# Substitutions in a minibinder against a Weiservirinae minor tail protein

The target was the minor tail protein from Weiservirinae.

Target sequence: MNVTEADTFGVRYEGVIDPTAPLDDDANWRPYWIAPALSLDEAKVWRDVYAQANEGVPYARNFVVVYAPPVDWQVWVDADPDDEPTS

Starting binder sequence: SEEEEEESYNAALRRLYEDSKRLLEIVDEYGDGNEEWLEALEEAGVPRPFFSFFRNIVRLSGASDLAEIASLFREQLQEMISAAEKMLAQ

Folding the sequences together gives this model.
């Protein structure tokens, strides 16, 4: 059984927050995501290709495969339409 | 298993390689970049792995000139193509 919502895969990397601030300061980095991938294998390909393509680039580092459980989407219920704006 | 992972991995690698080449052709066709260049990329369906990362590169570089942005995209796409070719040759 293949459930398209069963797994969410992607790549996390670190990117610079402020390119004018010191690049050797770990506080000047934050996580970014390349997601969703269609599969674990696609995420592995992304990690490998992006890591190699950005080797030595000072603005991006630490490309890793990540995953998350399926999203448990909830239905949004609008307010009662009888509550039309009165003010 | 290694056999299932290897087969699926190679298929994803070829897809990324072909997508990179297709996007590079679009970047090269429109030259210096303009509003039509960005629209052409959007209409061609820039795959999510390209859009997310490229957006971050533009932000970090401080580029606001469309020609400069096109140059950044071209450079990244060329590096991705080179990386994928090396991996496909293995």
């Amino acid at each position: 059984m293949n459930v398209t919502e069963a797994d969410t895969f992607g790549v996390r990397y670190e990117g610079v927050i402020d390119p004018t601030a010191p690049l050797d300061d770990d506080a000047n980095w934050r996580p970014y995501w390349i997601a969703p991938a269609l599969s674990l294998d696609e995420a592995k390909v992304w990690r490998d290709v992006y890591a190699q393509a950005n080797e030595g680039v000072p603005y991006a580092r630490n490309f890793v495969v990540v995953y998350a459980p399926p999203v448990d989407w909830q239905v949004w219920v609008d307010a009662d339409p009888d509550d039309e704006p009165t003010s | 298993s290694e056999e299932e992972e290897e087969e699926s991995y190679n298929a994803a690698l070829r897809r990324l390689y072909e997508d990179s080449k297709r996007l590079l052709e679009i970047v090269d066709e429109y030259g210096d970049g303009n509003e039509e260049w960005l629209e052409a990329l959007e209409e061609a369906g820039v795959p999510r792995p390209f859009f997310s990362f490229f957006r971050n590169i533009v932000r970090l570089s401080g580029a606001s000139d469309l020609a400069e942005i096109a140059s950044l995209f071209r450079e990244q796409l060329q590096e991705m193509i080179s990386a994928a070719e090396k991996m496909l040759a293995q």

All complex structures were computed, and effects on binding were inferred from those models rather than measured.

## Design 1

Ser8Ala + Arg48Ser + Phe53Met + Glu75Asp was predicted to leave binding about unchanged, and the starting sequence remained the baseline. Binder Phe53 had contacted target Tyr13, Ile34, Tyr50, Asn54 and Phe63, whereas methionine kept only Tyr50. Binder Ala8 could not hydrogen-bond to target Asp41. A new hydrogen bond from binder Ser48 to the backbone of target Ala35 may have offset these losses.

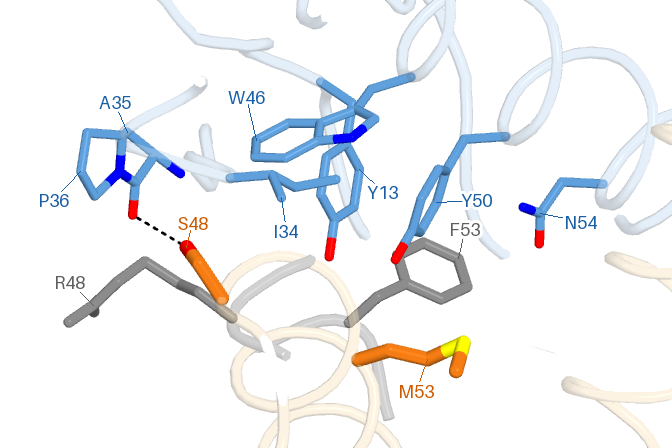
Phe53Met and Arg48Ser, with old side chains in gray, new ones in orange and target residues, including Tyr13, Ala35 and Tyr50, in blue. Here and below, any dashes link polar atoms that lie close in one sampled model; the discussion ignores those that don't recur across predictions.

## Design 2

Phe53Lys was predicted to impair binding and was not kept. The lysine, in binder helix 3, only grazed target Tyr13, and the salt bridge from binder Glu5 to target Lys44 also disappeared. A flexible, charged chain probably suited this largely aromatic pocket poorly.

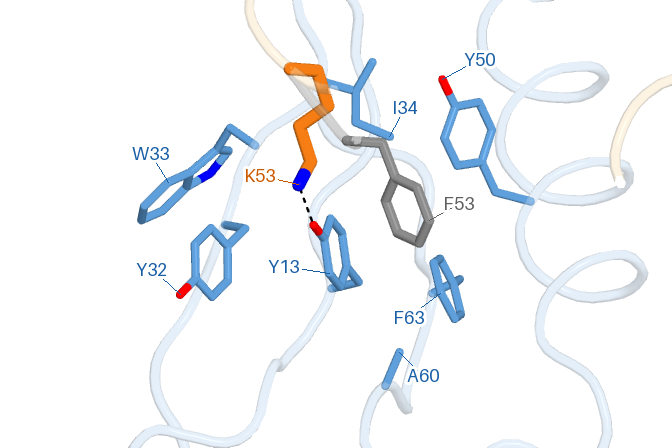
Phe53Lys with target Tyr13, Ile34, Tyr50 and Phe63.

## Design 3

Tyr9Asn was predicted to impair binding severely and was discarded. In binder helix 1, Tyr9 had rested against target Asp41, Lys44 and Val45 while hydrogen-bonding to Asp48. Asparagine was probably too short to do both, although the variant could not be placed reliably on the target.

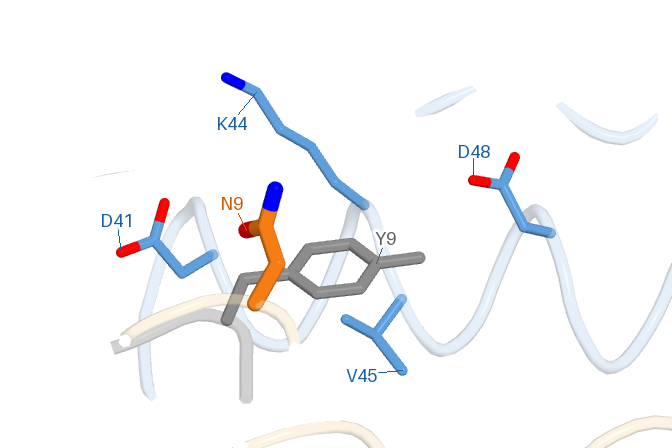
Tyr9Asn with target Asp41, Lys44, Val45 and Asp48.

## Design 4

Glu5Val + Leu13Ile + Leu16Asn + Met80Ile greatly impaired predicted binding, so the baseline stood. Binder Val5 could not form the salt bridge to target Lys44. Binder Asn16 lost target Val49 and set a polar amide against the hydrophobic Val45. Both isoleucines preserved the earlier contacts, making positions 5 and 16 the likelier causes, though neither was isolated.

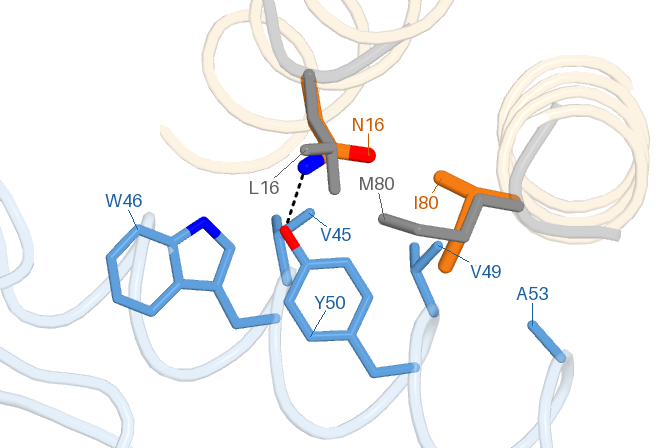
Met80Ile and Leu16Asn with target Val45, Val49, Tyr50 and Ala53.

## Design 5

Together, Phe53Met + Leu60Glu + Glu79Ala + Ala83Phe were predicted to impair binding and were dropped. Binder Met53 lost target Ile34 and Asn54, and binder Glu60 contacted target Tyr59 instead of the nonpolar Val16. Binder Phe83 reached target Asp48 and Val49, which binder Met87 relinquished. Because Phe53Met had been tolerated in design 1, it could not simply be assigned the blame.

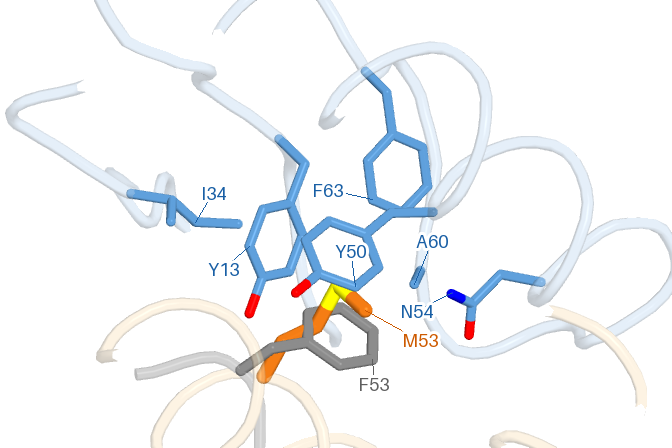
Phe53Met with target Tyr13, Ile34, Tyr50, Asn54 and Phe63.

## Design 6

Glu79Lys was predicted to improve binding, and this design became the baseline. Both side chains, in binder helix 4, lay against target Ala53, so the contacts did not explain the gain. One possibility was that a positive charge better complemented the acidic target at longer range.

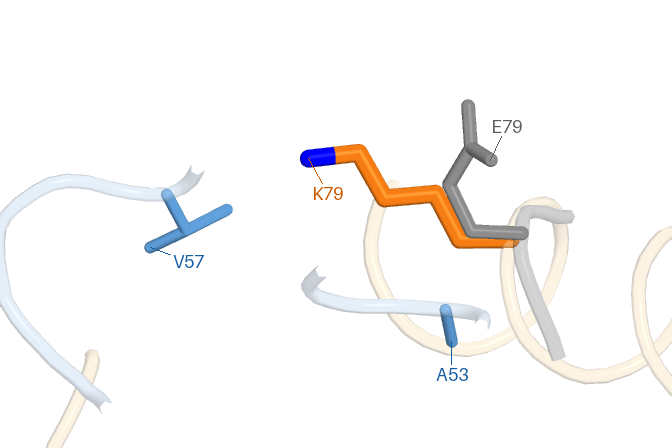
Glu79Lys with target Ala53 and Val57.

## Design 7

On the new baseline, Phe53Tyr was predicted to impair binding and was not adopted. The tyrosine hydrogen-bonded to target Asn54 and retained Tyr13, Tyr50 and Phe63, but lost Ile34 and Ala60. Accommodating the hydroxyl may have shifted the ring, costing more in nonpolar contact than the bond returned.

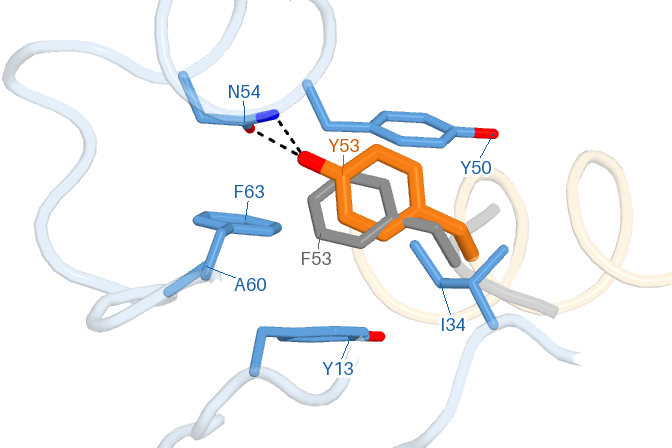
Phe53Tyr with target Tyr13, Ile34, Tyr50, Asn54 and Ala60.

## Design 8

With Leu16Trp + Pro49Tyr + Met80Asp + Ala83Tyr, predicted binding was severely impaired, and the baseline was retained. Binder Asp80 put a carboxylate against target Val49 and Tyr50, where methionine had supplied a hydrophobic surface. Binder residue 49 moved from target Ile34 and Trp46 to Ala35 and Pro36. Charge burial and crowding by the new rings were both plausible causes.

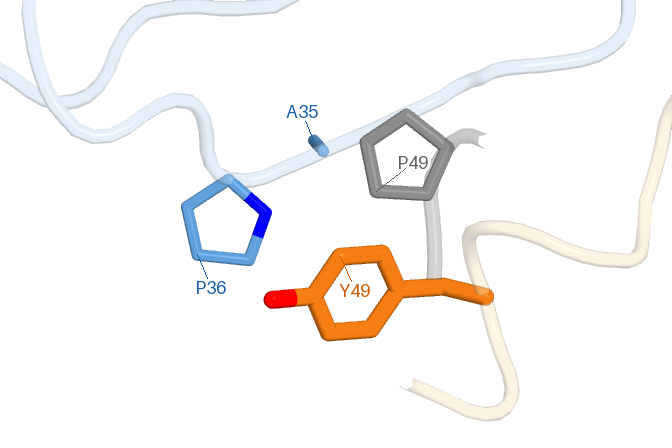
Pro49Tyr with target Ala35 and Pro36, the old binder superimposed on the new pose.

## Design 9

Tyr9Phe + Phe53Gly + Gln76Val + Lys79Val was predicted to impair binding greatly and was set aside. No dependable binding orientation emerged, leaving the new contacts unknown. Chemically, the binder had lost both the hydroxyl that bonded to target Asp48 and the ring that sat beside target Tyr13 and Phe63.

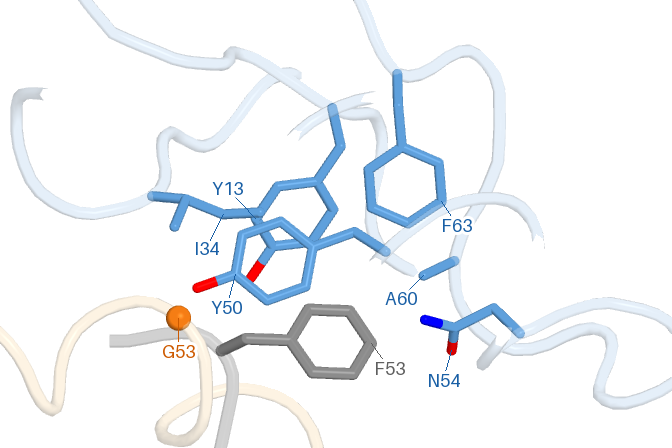
Phe53Gly with target Tyr13, Ile34, Tyr50 and Phe63.

## Design 10

Ala12Ile + Leu13Arg + Lys79Gln + Lys86Ser impaired predicted binding and was not carried forward. Binder Ile12 extended to target Asp41, while binder Arg13 brought a charged side chain to target Val45. Binder Gln76 gained a hydrogen bond to target Asn54, but binder Tyr9 lost its bond to target Asp48, suggesting that helix 1 sat less well. The favorable Lys79 had also been removed.

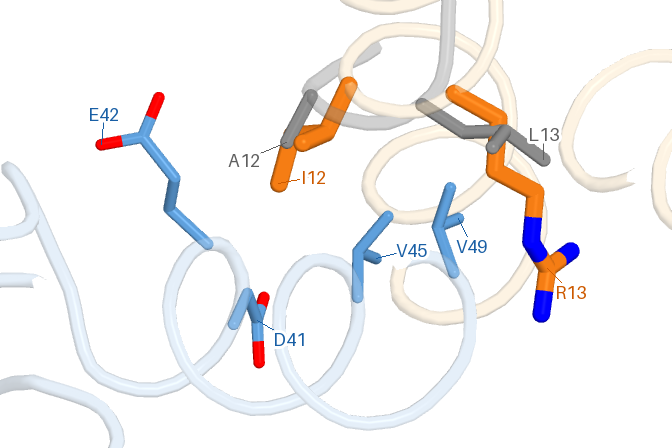
Ala12Ile and Leu13Arg with target Asp41, Glu42, Val45 and Val49.

## Design 11

For Tyr9Trp + Pro49Val + Arg59Lys + Ala83Gln, the prediction was a large impairment of binding, leaving the baseline in place. Binder Trp9 lacked the hydrogen bond to target Asp48. Binder Arg59 had bonded to target Tyr32 and the backbone of Val16 and Ile17, whereas lysine found no consistent partner. Binder Val49 kept the proline's contacts, so the lost polar interactions seemed the likelier explanation.

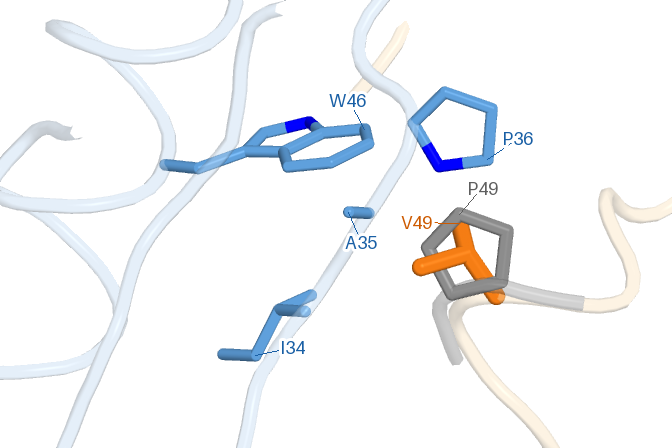
Pro49Val with target Ile34, Ala35, Pro36 and Trp46.

## Design 12

Tyr9Lys + Pro49Gln + Ile57Phe + Ala83Tyr was predicted to impair binding and was rejected. Binder Lys9 gave up the bond to target Asp48 and approached target Lys44, probably causing repulsion. Binder Asn56 also lost its hydrogen bond to target Tyr13. The new side chains at binder positions 49 and 57 kept their predecessors' partners.

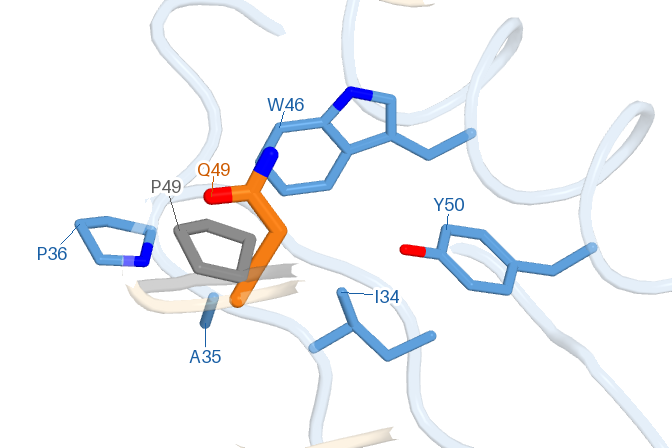
Pro49Gln with target Ile34, Trp46 and Tyr50.

## Design 13

Ala83Trp alone was predicted to impair binding, so alanine was retained. Alanine had contacted target Gln52, and the indole additionally covered Asp48 and Val49. Binder Met87, one turn along helix 4, lost those same residues. The large ring therefore appeared to displace its neighbor from the interface.

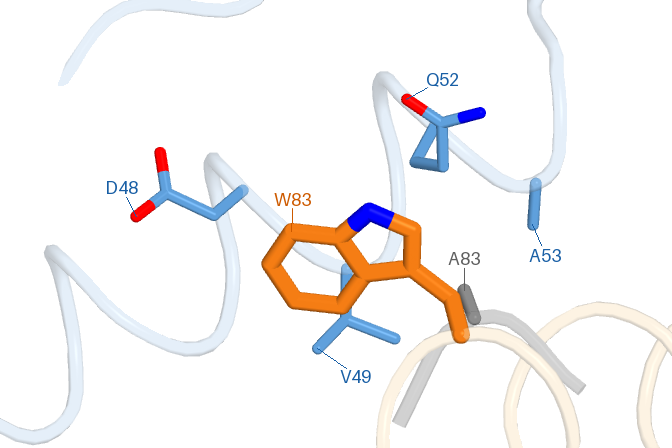
Ala83Trp with target Asp48, Val49, Gln52 and Ala53.

## Design 14

Arg15Glu + Phe53Leu + Asn56Pro + Arg59Leu severely impaired predicted binding and was discarded. At binder position 15, a salt bridge with target Glu42 became a pairing of like charges. Binder Leu53 retained only target Tyr50, and the hydrogen bonds from binder positions 56 and 59 vanished. Proline may also have strained helix 3, but these effects could not be separated.

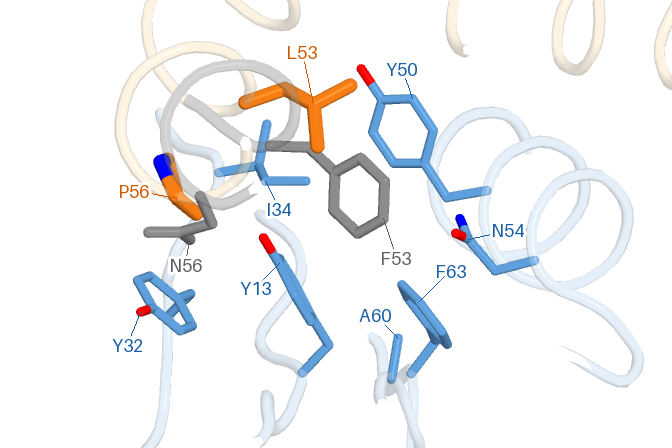
Phe53Leu and Asn56Pro with target Tyr13, Tyr32, Tyr50 and Phe63.

## Design 15

Leu13Val + Ser52Phe + Leu60Tyr + Lys79Phe was predicted to impair binding greatly, and the baseline was unchanged. Binder Leu60 had contacted target Val16, Pro19 and Tyr59, while tyrosine exchanged the aliphatic partners for Tyr32. Binder Val13 still met target Val45, but binder Leu16 no longer did. Poorer hydrophobic fit and the removal of Lys79 may both have contributed.

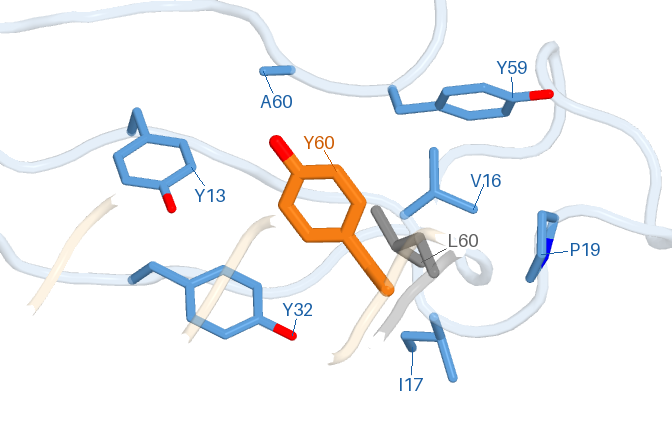
Leu60Tyr with target Val16, Pro19, Tyr32 and Tyr59.

## Design 16

By itself, Ala83Phe impaired predicted binding and was not kept. Like tryptophan, phenylalanine reached target Asp48 and Val49 at the expense of binder Met87. This repetition supported the inference that an aromatic ring was too bulky here, and suggested that the substitution had contributed to the outcome of design 5.

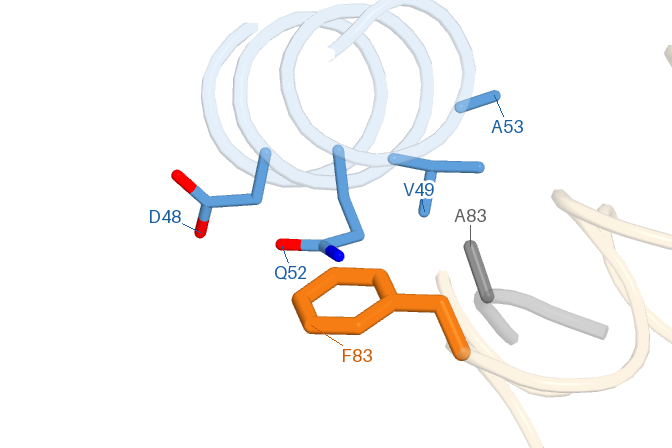
Ala83Phe with target Asp48, Val49, Gln52 and Ala53.

## Design 17

Glu5Asp + Ser8Asp + Lys79Phe + Ala83Gly was predicted to impair binding severely and was dropped. Both new aspartates lay near target Asp41, probably repelling it, and the salt bridge to target Lys44 and hydrogen bond to Asp41 were lost. Binder Gly83 scarcely reached target Gln52 and may have loosened helix 4, which had also lost the charge of Lys79.

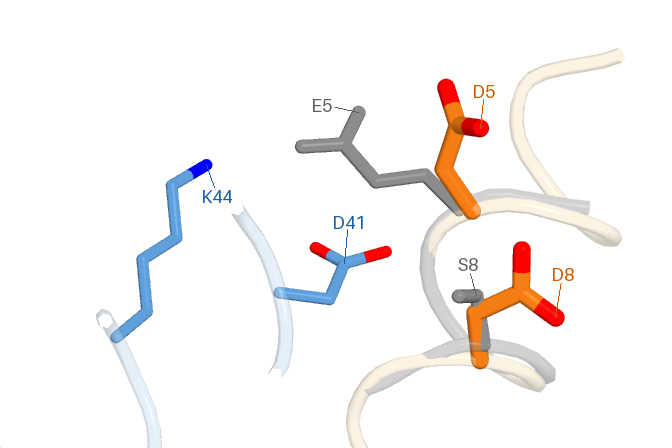
Ser8Asp and Glu5Asp with target Asp41 and Lys44.

## Design 18

Pro49Gln + Phe50Tyr + Leu60Met + Ala83Val was predicted to improve binding and became the baseline. Binder Val83 contacted target Val49 and Ala53 as well as Gln52, while binder Met87 lost target Asp48 but kept Val49. Binder Gln49 retained target Trp46, binder Met60 retained target Val16 and Tyr59, and binder residue 50 stayed marginal to the interface. Valine may have filled space with less crowding than a ring, although no substitution in this set was tested alone.

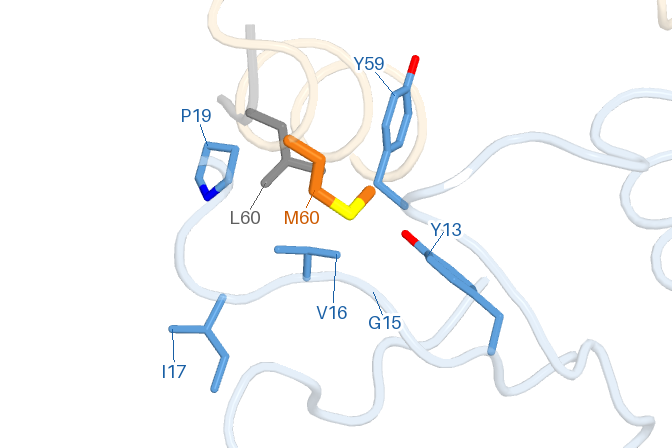
Leu60Met with target Val16, Pro19 and Tyr59.

## Final design and preferences of the target

Design 18 was the best overall, with greatly improved predicted binding relative to the start and a confidently modelled interface. It carried Pro49Gln + Phe50Tyr + Leu60Met + Glu79Lys + Ala83Val.

Final binder sequence: SEEEEEESYNAALRRLYEDSKRLLEIVDEYGDGNEEWLEALEEAGVPRQYFSFFRNIVRMSGASDLAEIASLFREQLQKMISVAEKMLAQ

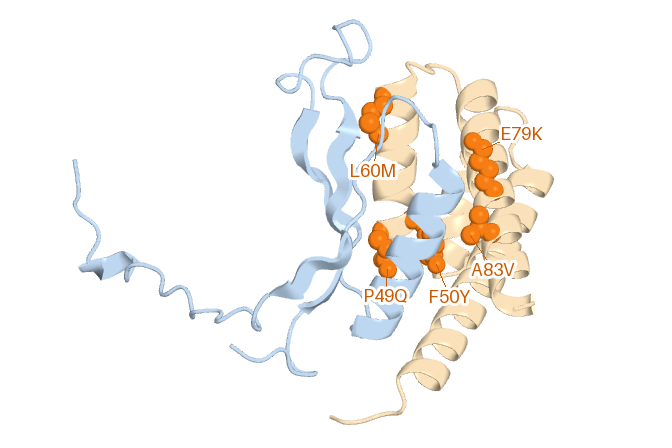
The whole final complex, with the target in pale blue, the binder in pale orange and side chains differing from the start as orange spheres.

In binder helix 1, the predictions favored Tyr9, which combined a broad contact surface with a hydrogen bond to target Asp48. The best design also kept nonpolar Ala12, Leu13 and Leu16 over target Val45, flanked by binder Ser8 and Arg15 as polar partners for target Asp41 and Glu42. Evidence for these other positions came only from combined substitutions.

In binder helix 3, the predictions favored phenylalanine at position 53 for the pocket around target Tyr13, Ile34, Tyr50 and Phe63, although methionine was tolerated in one combination. It was accompanied by a hydrogen-bonding asparagine at position 56 and leucine or methionine at 60. In helix 4, they favored lysine at 79, hydrophobic methionines at 80 and 87 against target Val49, and a compact aliphatic residue at 83.

The changes most clearly disfavored by the predictions were asparagine at binder position 9, lysine or tyrosine at 53, and large rings at 83. Less directly, they argued against acidic residues facing target Asp41 and Glu42, and against polar or charged replacements at binder positions 13, 16 and 80, over the target's hydrophobic surface.